Biochemist: A lone tyrosine stands out at this largely helical site on our target, RNA polymerase subunit sigma-70 from Planctomycetota. We have a 94-residue minibinder for it.

Target sequence: MMDAAFDSLFEDRRVYQRTSTRRASMEKSLTEPEFARAVSAGLPKLIAIARRLSGNEDIAADAVQNALLKASKSWRQFRGQSHVDTWLTKIVIHAVRDGMASQRRRREHLPPPPDIQRDGHNRCESQSENLVAPERGPTQQVLDAEVRSVVAAAVRELPDRQREVFGLMVWQNMTAREVGQLLDITPQTVHANLHAARKRLRELLEPFVHDDRD

Starting binder: DAEDRFEELVEEFFRTLMLMFIVAHVLKTSDLSPDDYRFAIRFYDKFARRARSLLEAMRALADAEDDDDDAEVVDELEDRLDAAEEYMDSSSDD

A model of the two together, with the target as the first chain:
């Protein structure tokens, strides 16, 4: 930890700020160094979540940046009702969702690609068609690199909640209780969404498993 | 109105500088995978550019208002940004 370097950069900053924001008798708030340490320690996990849920490096980078900026504006209002890591992760998940929705809106103002006809700007449900990845013979080993790529592409086509539940449960190895806390749903609803996600992935992947005849 | 805008920019500058410093610290002290390292570099670069843009906006506002006190604040904040960039560029192996 380079607390001395941090202090040097930020000491006396109150001289430049005239806003009065004192709140009396509230629950203990994070200090600025505590916030900085939480972000520093959590950053690799936040990156991993954003990359897994979006499947897009630019969306992930923008989402994490936007989430950190948002958190930096609001950490004084954090009251410790949950762990700070959970709070940061929620902000990242929402930023990823917003980034993906925003990209969909931009594409709707352009002619749609010939392969996919969307209506309602939230239907990324590919039905068995050209999910990415080159196809090979059916005798693949479980979870080889080609299968993982096809699965990742299919997961990106899931509705938001199913994609989030699948990514958090399967790729981040979180429990249903943890995911429920992040998404503000019950563990029962988490399991229902995981089941739906797996069913839909089976449907999306079926052509790749059986479409290698001849 | 102009003074309120200047104060907002100063607050945003310090938030951006804090995030920039945090990312620089992670880059210098953490054992990151190559992919995580590339992401952290992107964050650092974006926050550094944002901090520079904020300084430019503050300078333009101070100049438009002919406010010498605010112009001096901008000079001091620029020194802090330079120090943060020097921290990032400083050699851990010097």
């Amino acid at each position: 930890m380079m607390d001395a370097a941090f202090d040097s950069l930020f000491e006396d900053r109150r001289v430049y700020q005239r806003t009065s924001t004192r709140r009396a008798s509230m629950e203990k708030s994070l200090t600025e160094p505590e916030f900085a340490r939480a972000v520093s320690a959590g950053l690799p996990k936040l990156i991993a979540i954003a990359r897994r849920l979006s499947g897009n490096e630019d969306i992930a980078a923008d989402a994490v940046q936007n989430a950190l900026l948002k958190a930096s504006k609001s950490w004084r209002q954090f009251r410790g009702q949950s762990h700070v890591d959970t709070w940061l992760t929620k902000i990242v998940i929402h930023a990823v969702r917003d980034g993906m929705a925003s990209q969909r809106r931009r594409r709707e103002h352009l002619p749609p690609p010939p392969d996919i006809q969307r209506d309602g700007h939230n239907r990324c449900e590919s039905q068995s068609e050209n999910l990415v990845a080159p196809e090979r013979g059916p005798t693949q080993q479980v979870l080889d690199a080609e299968v993982r790529s096809v699965v990742a592409a299919a997961v990106r086509e899931l509705p938001d909640r199913q994609r989030e539940v699948f990514g958090l449960m399967v790729w981040q190895n979180m429990t249903a209780r943890e995911v429920g806390q992040l998404l503000d749903i019950t563990p029962q609803t988490v399991h229902a969404n995981l089941h739906a996600a797996r069913k839909r992935l089976r449907e999306l992947l079926e052509p790749f498993v059986h479409d290698d005849r001849d | 109105d102009a003074e309120d805008r200047f104060e907002e920019l100063v607050e945003e500058f310090f938030r951006t500088l804090m995030l920039m410093f945090i990312v620089a610290h992670v880059l210098k002290t953490s054992d990151l995978s190559p992919d995580d390292y590339r992401f952290a570099i992107r964050f650092y670069d974006k926050f550094a550019r944002r901090a520079r843009s904020l300084l430019e906006a503050m300078r333009a506002l101070a100049d438009a208002e002919d406010d010498d006190d605010d112009a001096e604040v901008v000079d001091e904040l620029e020194d802090r940004l330079d120090a943060a960039e020097e921290y990032m560029d400083s050699s851990s192996d010097d």

Structural biologist: That tyrosine is the target's Y16, and the binder's third helix lies against it. Helix 1 runs from the target's F6 and F10 toward L68 and L69, and helix 2 covers I47 and V64, with charged residues alongside. All these structures and binding effects are computed, not measured.

Biochemist: Does R50→H leave the binder binding better or worse than the starting design?

Structural biologist: Worse, by prediction. In helix 2, R50 rests on the target's L69, whereas histidine only grazes Q65. The shorter side chain probably lacks the reach. The start remains our working design.

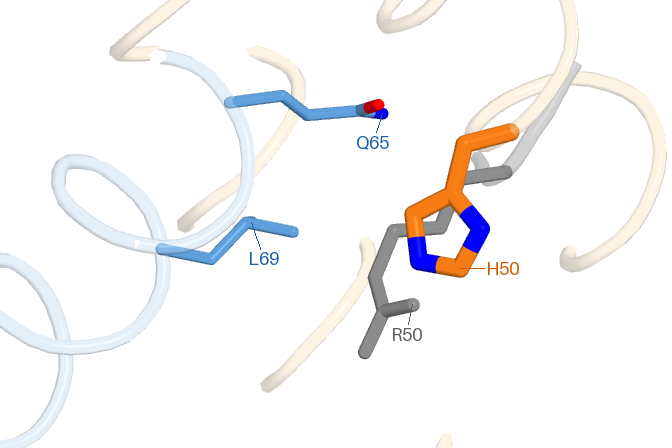
R50→H near the target's Q65 and L69, with the old side chain gray, the new one orange and target residues blue. Only one of the repeated predictions is pictured each time, with dashes for its possible hydrogen bonds; the text counts only contacts that most of the models share.

Biochemist: How would you describe the impact of F14→L?

Structural biologist: Most likely negligible, so it isn't kept. This helix 1 ring contacts the target's F10, R13 and Y16, while leucine just brushes R13. The lost packing seems to cost little, which the contacts don't explain.

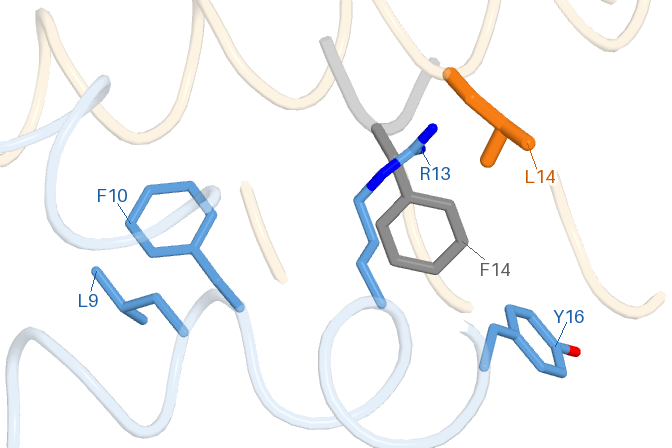
F14→L with the target's L9, F10, R13 and Y16.

Biochemist: Which way does binding move with F21→Y?

Structural biologist: No directional change is predicted, and we leave it out. F21, in helix 1, sits against the target's A5, F6 and L9. Tyrosine keeps only L9, yet the added hydroxyl appears tolerable.

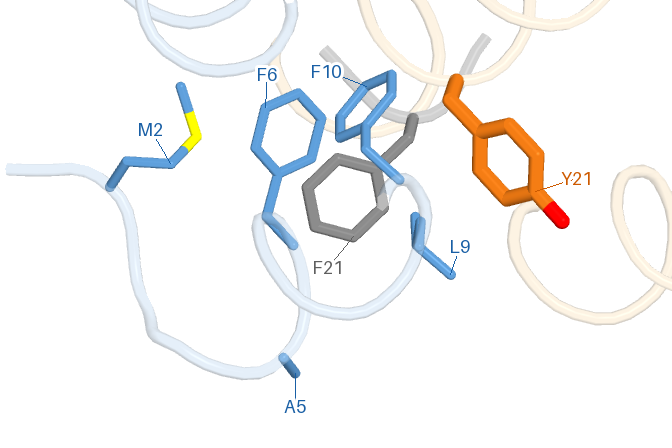
F21→Y with the target's A5, F6, L9 and F10.

Biochemist: Does E11→Y + L19→E push affinity up or down?

Structural biologist: Far down, in the prediction, so both are dropped. Beforehand, helix 1's E11 hardly reaches the target's Q17, and L19 nestles against L68 and L69. Afterward, the binder can't be placed reliably. I suspect the cost of putting a charge against two leucines, but neither mutation is tested alone.

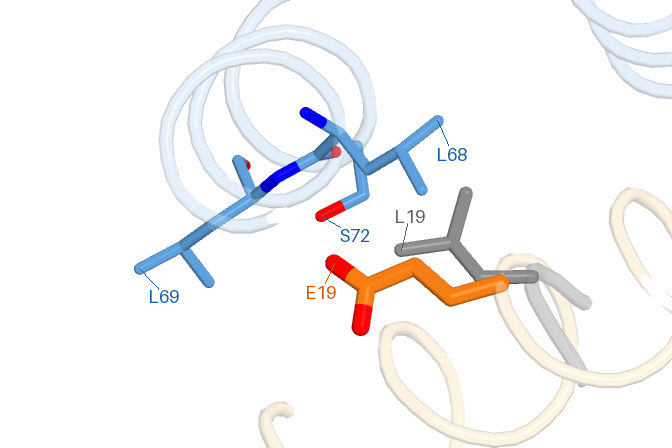
L19→E with the target's L68, L69 and S72.

Biochemist: Is binding better or worse with D35→F?

Structural biologist: Better, as modelled, and this becomes the working design. The aspartate in helix 2 scarcely meets the target's R51, while phenylalanine lies against it. Rings can pack well on arginine, though the benefit could also come from removing aspartate, which is poor at forming helices.

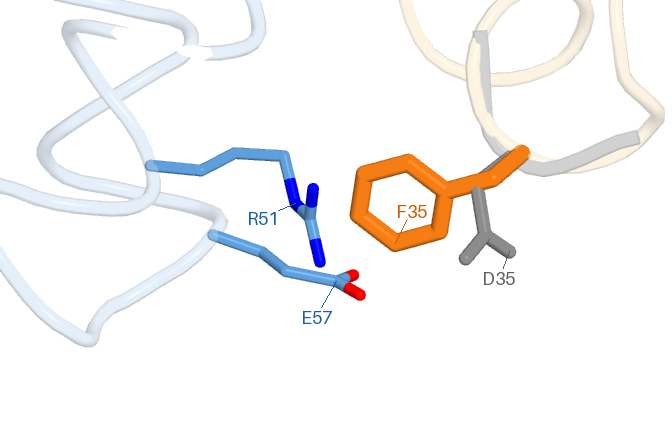
D35→F with the target's R51 and E57.

Biochemist: What impact does S91→V have?

Structural biologist: Negative, most likely, so we keep serine. Neither side chain makes lasting contact with the target from this spot in helix 3. Elsewhere, the binder's F14 and L17 lose the target's F10, while H25 picks up F6. Any effect seems indirect, with no clear cause in the contacts.

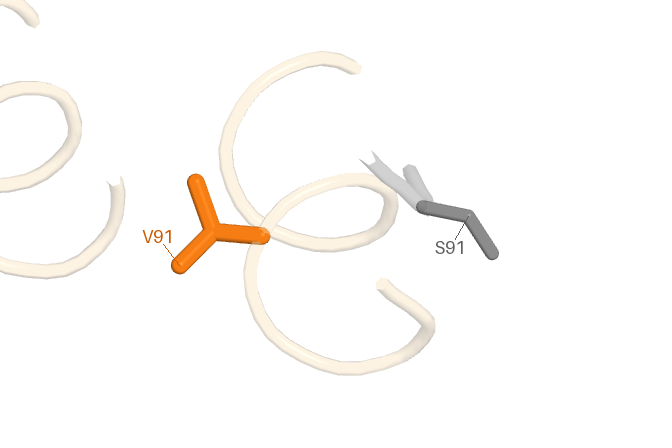
S91→V, with the old binder laid onto the new pose and no target residue close enough to draw.

Biochemist: What is the direction of change for L17→E + L77→R?

Structural biologist: Downward: predicted binding deteriorates, and we discard the pair. In helix 1, position 17 trades packing on the target's F10 for a salt bridge with R13. In helix 3, position 77 loses its faint touch on Y16. The binder shifts, and its F14 leaves F10, R13 and Y16. The bridge apparently can't make up for the disturbance, whichever mutation causes it.

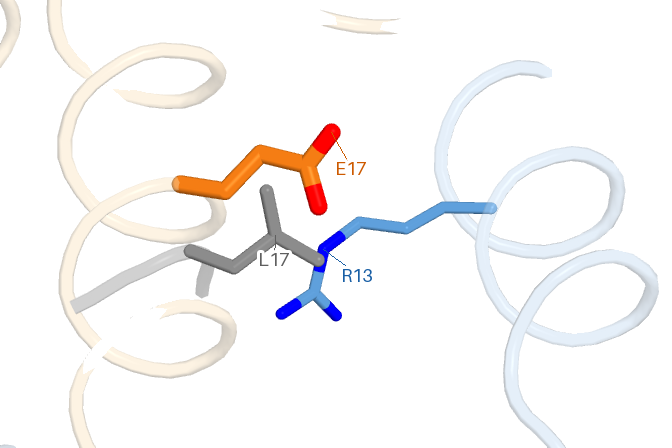
L17→E with the target's R13, the old binder laid onto the new pose.

Biochemist: Would R15→E + L19→R raise or lower affinity?

Structural biologist: Lower it sharply, the prediction says, so neither stays. Helix 1's position 15 still touches the target's S72 and K73. Position 19 retains L68, L69 and S72, adding a hydrogen bond to that serine. In helix 2, however, R42 loses its salt bridge to the target's D58, and F43 loses the target's L43 and I47. A charge beside L68 and L69 is again a suspect, though R15→E may contribute.

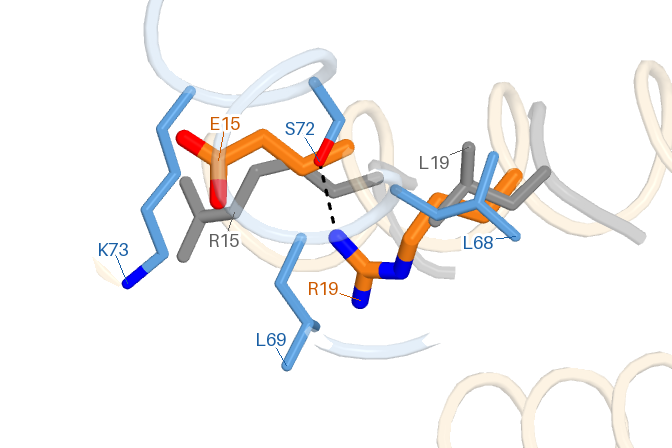
R15→E + L19→R with the target's L68, L69, S72 and K73.

Biochemist: Does R15→Y + A84→P bind better or worse than the working design?

Structural biologist: Much worse, by prediction, and it is set aside. Tyrosine keeps the target's S72, exchanges K73 for W75, and hydrogen-bonds to R13 and R76. Proline gives up alanine's contact with the target's L9. It may also distort helix 3, since it lacks a backbone amide hydrogen, but the two effects can't be separated.

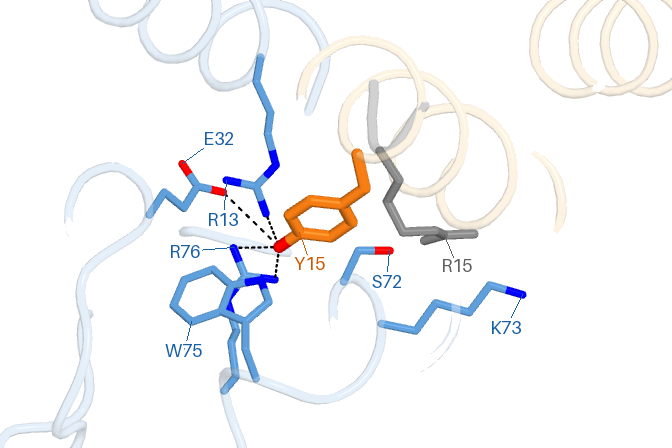
R15→Y with the target's R13, S72, K73, W75 and R76.

Biochemist: How would you rate the impact of M18→I?

Structural biologist: Strongly negative, most likely, so methionine stays. From helix 1, M18 reaches the target's F6, F10, E32 and F35. Isoleucine manages only F10 and E32. I infer that a long, flexible chain fits among those aromatic rings better than a short, branched one.

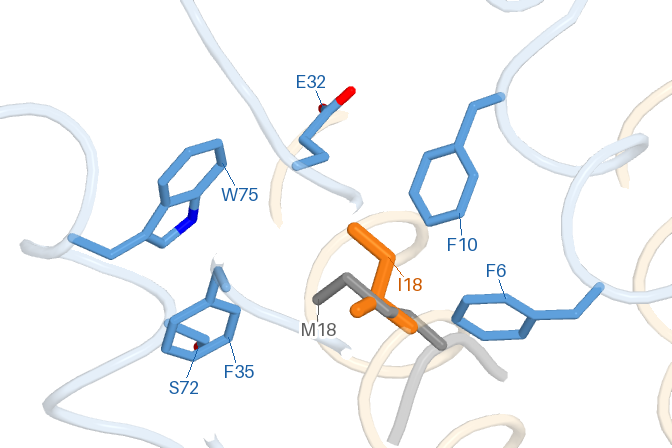
M18→I with the target's F6, F10, E32 and F35.

Biochemist: In which direction does F43→L + K46→R take binding?

Structural biologist: Upward: predicted binding improves, and both helix 2 mutations join the working design. Leucine keeps the target's L43 and V64, trading I47 and A61 for Q65. Where lysine merely rests on Q65, arginine also hydrogen-bonds to it, touches A61 and forms a salt bridge with D62. The binder's D36 pairs with the target's R51 too. That polar network plausibly helps, though neither mutation can take sole credit.

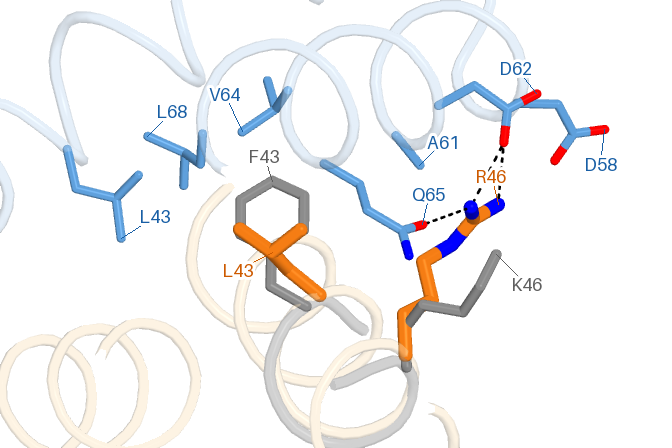
F43→L + K46→R with the target's L43, A61, D62, V64 and Q65.

Biochemist: Does F35→G send affinity up or down?

Structural biologist: Up, as computed, so glycine replaces phenylalanine in the working design. The ring's packing on the target's R51 shrinks to a glancing contact. Elsewhere, the binder's L17 moves from the target's F10 to L9, M18 from F6 to A36, and R80 gains D12. The ring is evidently dispensable here, but the contacts don't settle why glycine does better.

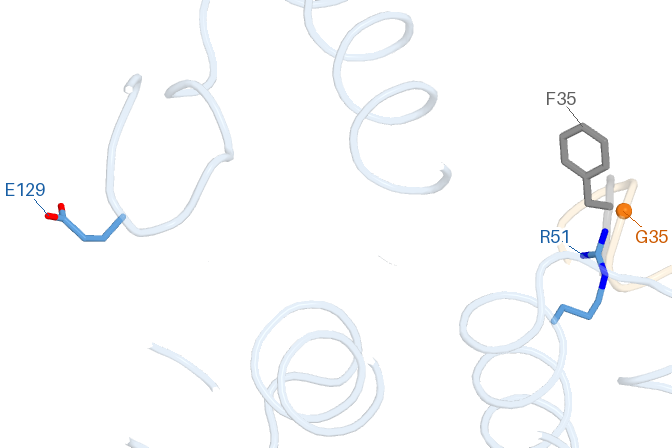
F35→G with the target's R51 and E129.

Biochemist: Better or worse with R15→L + S30→L?

Structural biologist: Worse, in the prediction, so we keep neither. Leucine at 15 still meets the target's S72 and K73. In the loop, leucine at 30 settles on the target's P44, which serine only skims, but the binder's V26 loses P44. Perhaps one contact just displaces another, or leucine suits the polar surface near 15 poorly.

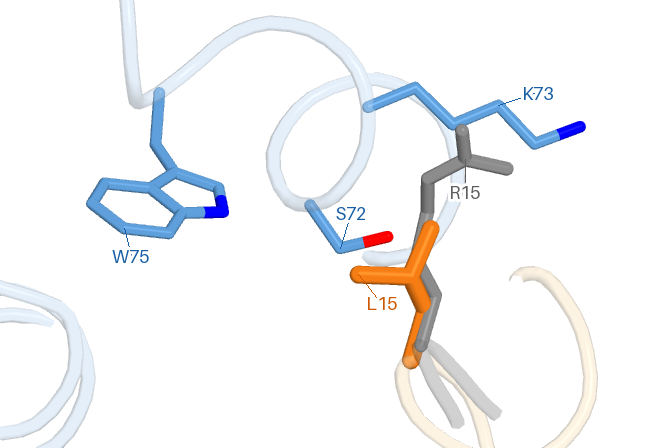
R15→L with the target's S72, K73 and W75.

Biochemist: What would you say is the impact of F14→W + F21→Y?

Structural biologist: Negligible, most likely, and the working design stands. Tryptophan preserves the contacts with the target's L9, R13 and Y16 and adds D12. Tyrosine this time holds A5, F6 and L9, just as phenylalanine does. Both sites seem to accept a larger ring without rewarding it.

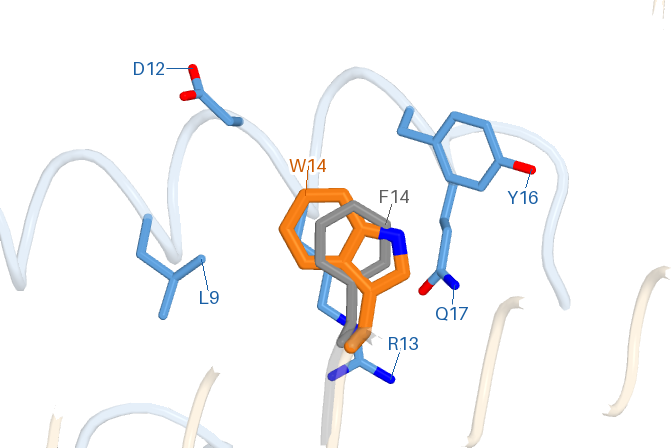
F14→W with the target's L9, D12, R13 and Y16.

Biochemist: Is there a direction to the change with E76→P?

Structural biologist: None is predicted, so it isn't adopted. Glutamate in helix 3 both touches the target's Y16 and hydrogen-bonds to it, while proline only touches it. That bond may be worth little, and this position appears to tolerate proline.

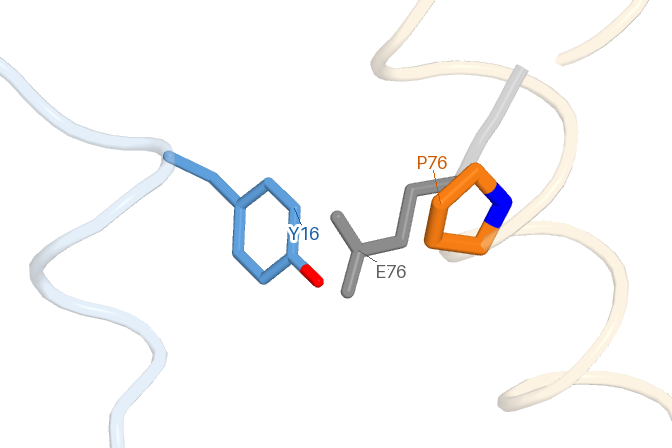
E76→P with the target's Y16.

Biochemist: In your opinion, does E7→Q move affinity up or down?

Structural biologist: Neither way, going by the prediction, so glutamate stays. Early in helix 1, E7 leans on the target's T19, whereas glutamine only brushes Y16. Neither that contact nor the charge looks important.

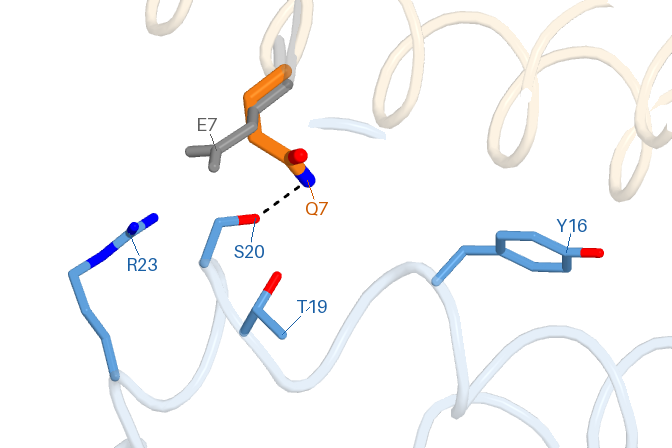
E7→Q with the target's Y16, T19, S20 and R23.

Biochemist: And does E12→Q leave binding better or worse?

Structural biologist: Neither; predicted binding is about equal, and we don't keep it. This helix 1 glutamate only skims the target's L69 and K73, and glutamine makes no lasting contact. There is probably little to lose.

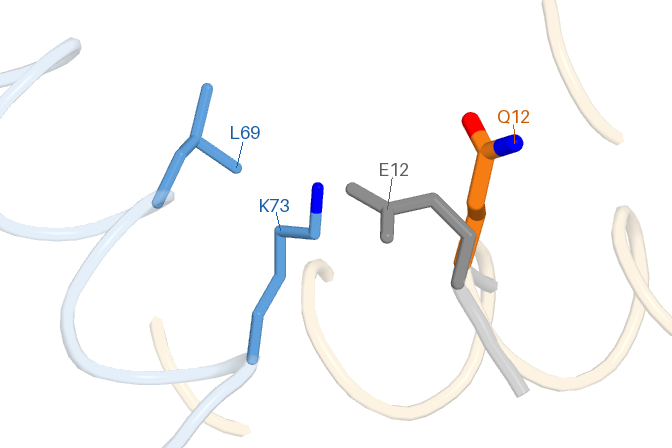
E12→Q with the target's L69 and K73.

Biochemist: Which design comes out best overall?

Structural biologist: The one carrying D35→G + F43→L + K46→R relative to the start, with glycine reached by way of phenylalanine. It is predicted to bind far better than the starting design, and its interface is modelled with confidence.

Final binder: DAEDRFEELVEEFFRTLMLMFIVAHVLKTSDLSPGDYRFAIRLYDRFARRARSLLEAMRALADAEDDDDDAEVVDELEDRLDAAEEYMDSSSDD

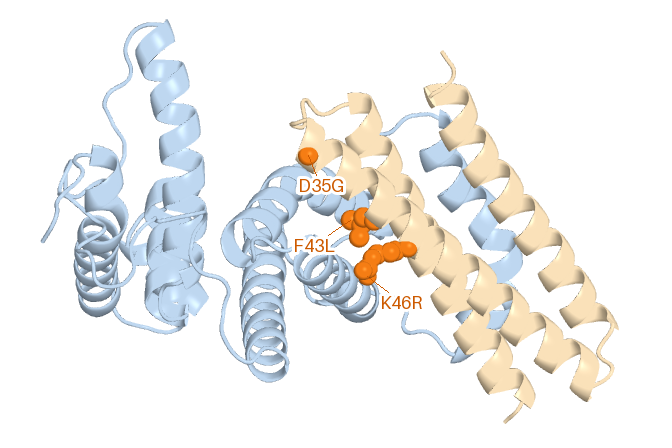
The whole final complex, with the target pale blue, the binder pale orange and side chains that differ from the start as orange spheres.

Biochemist: So what does this target want from a binder?

Structural biologist: The predictions favor a nonpolar face on helix 1. That means flexible M18 against the target's F10 and F35, L19 against L68 and L69, and L17 and an aromatic residue at 21 near L9. The binder's I22 and V26 extend that face, though neither is varied.

On helix 2, they favor leucine at 43 together with arginine at 46, which engages the target's D62 and Q65. They prefer long R50 over the target's L69, and glycine at 35. The binder's F39 and F47, also unvaried, supply further packing. Helix 3 covers the target's Y16, but its hydrogen bond there looks optional, and binder positions 7, 12 and 14 tolerate the replacements tried.

They argue against isoleucine at 18, histidine at 50 and valine at 91. Charges at 17, 19 or 77, proline at 84, leucine at 30 and replacements for R15 also look risky, though that evidence comes only from paired mutations. Above all, the predictions favor preserving the nonpolar fit, since a new salt bridge or hydrogen bond may not repay disturbing it.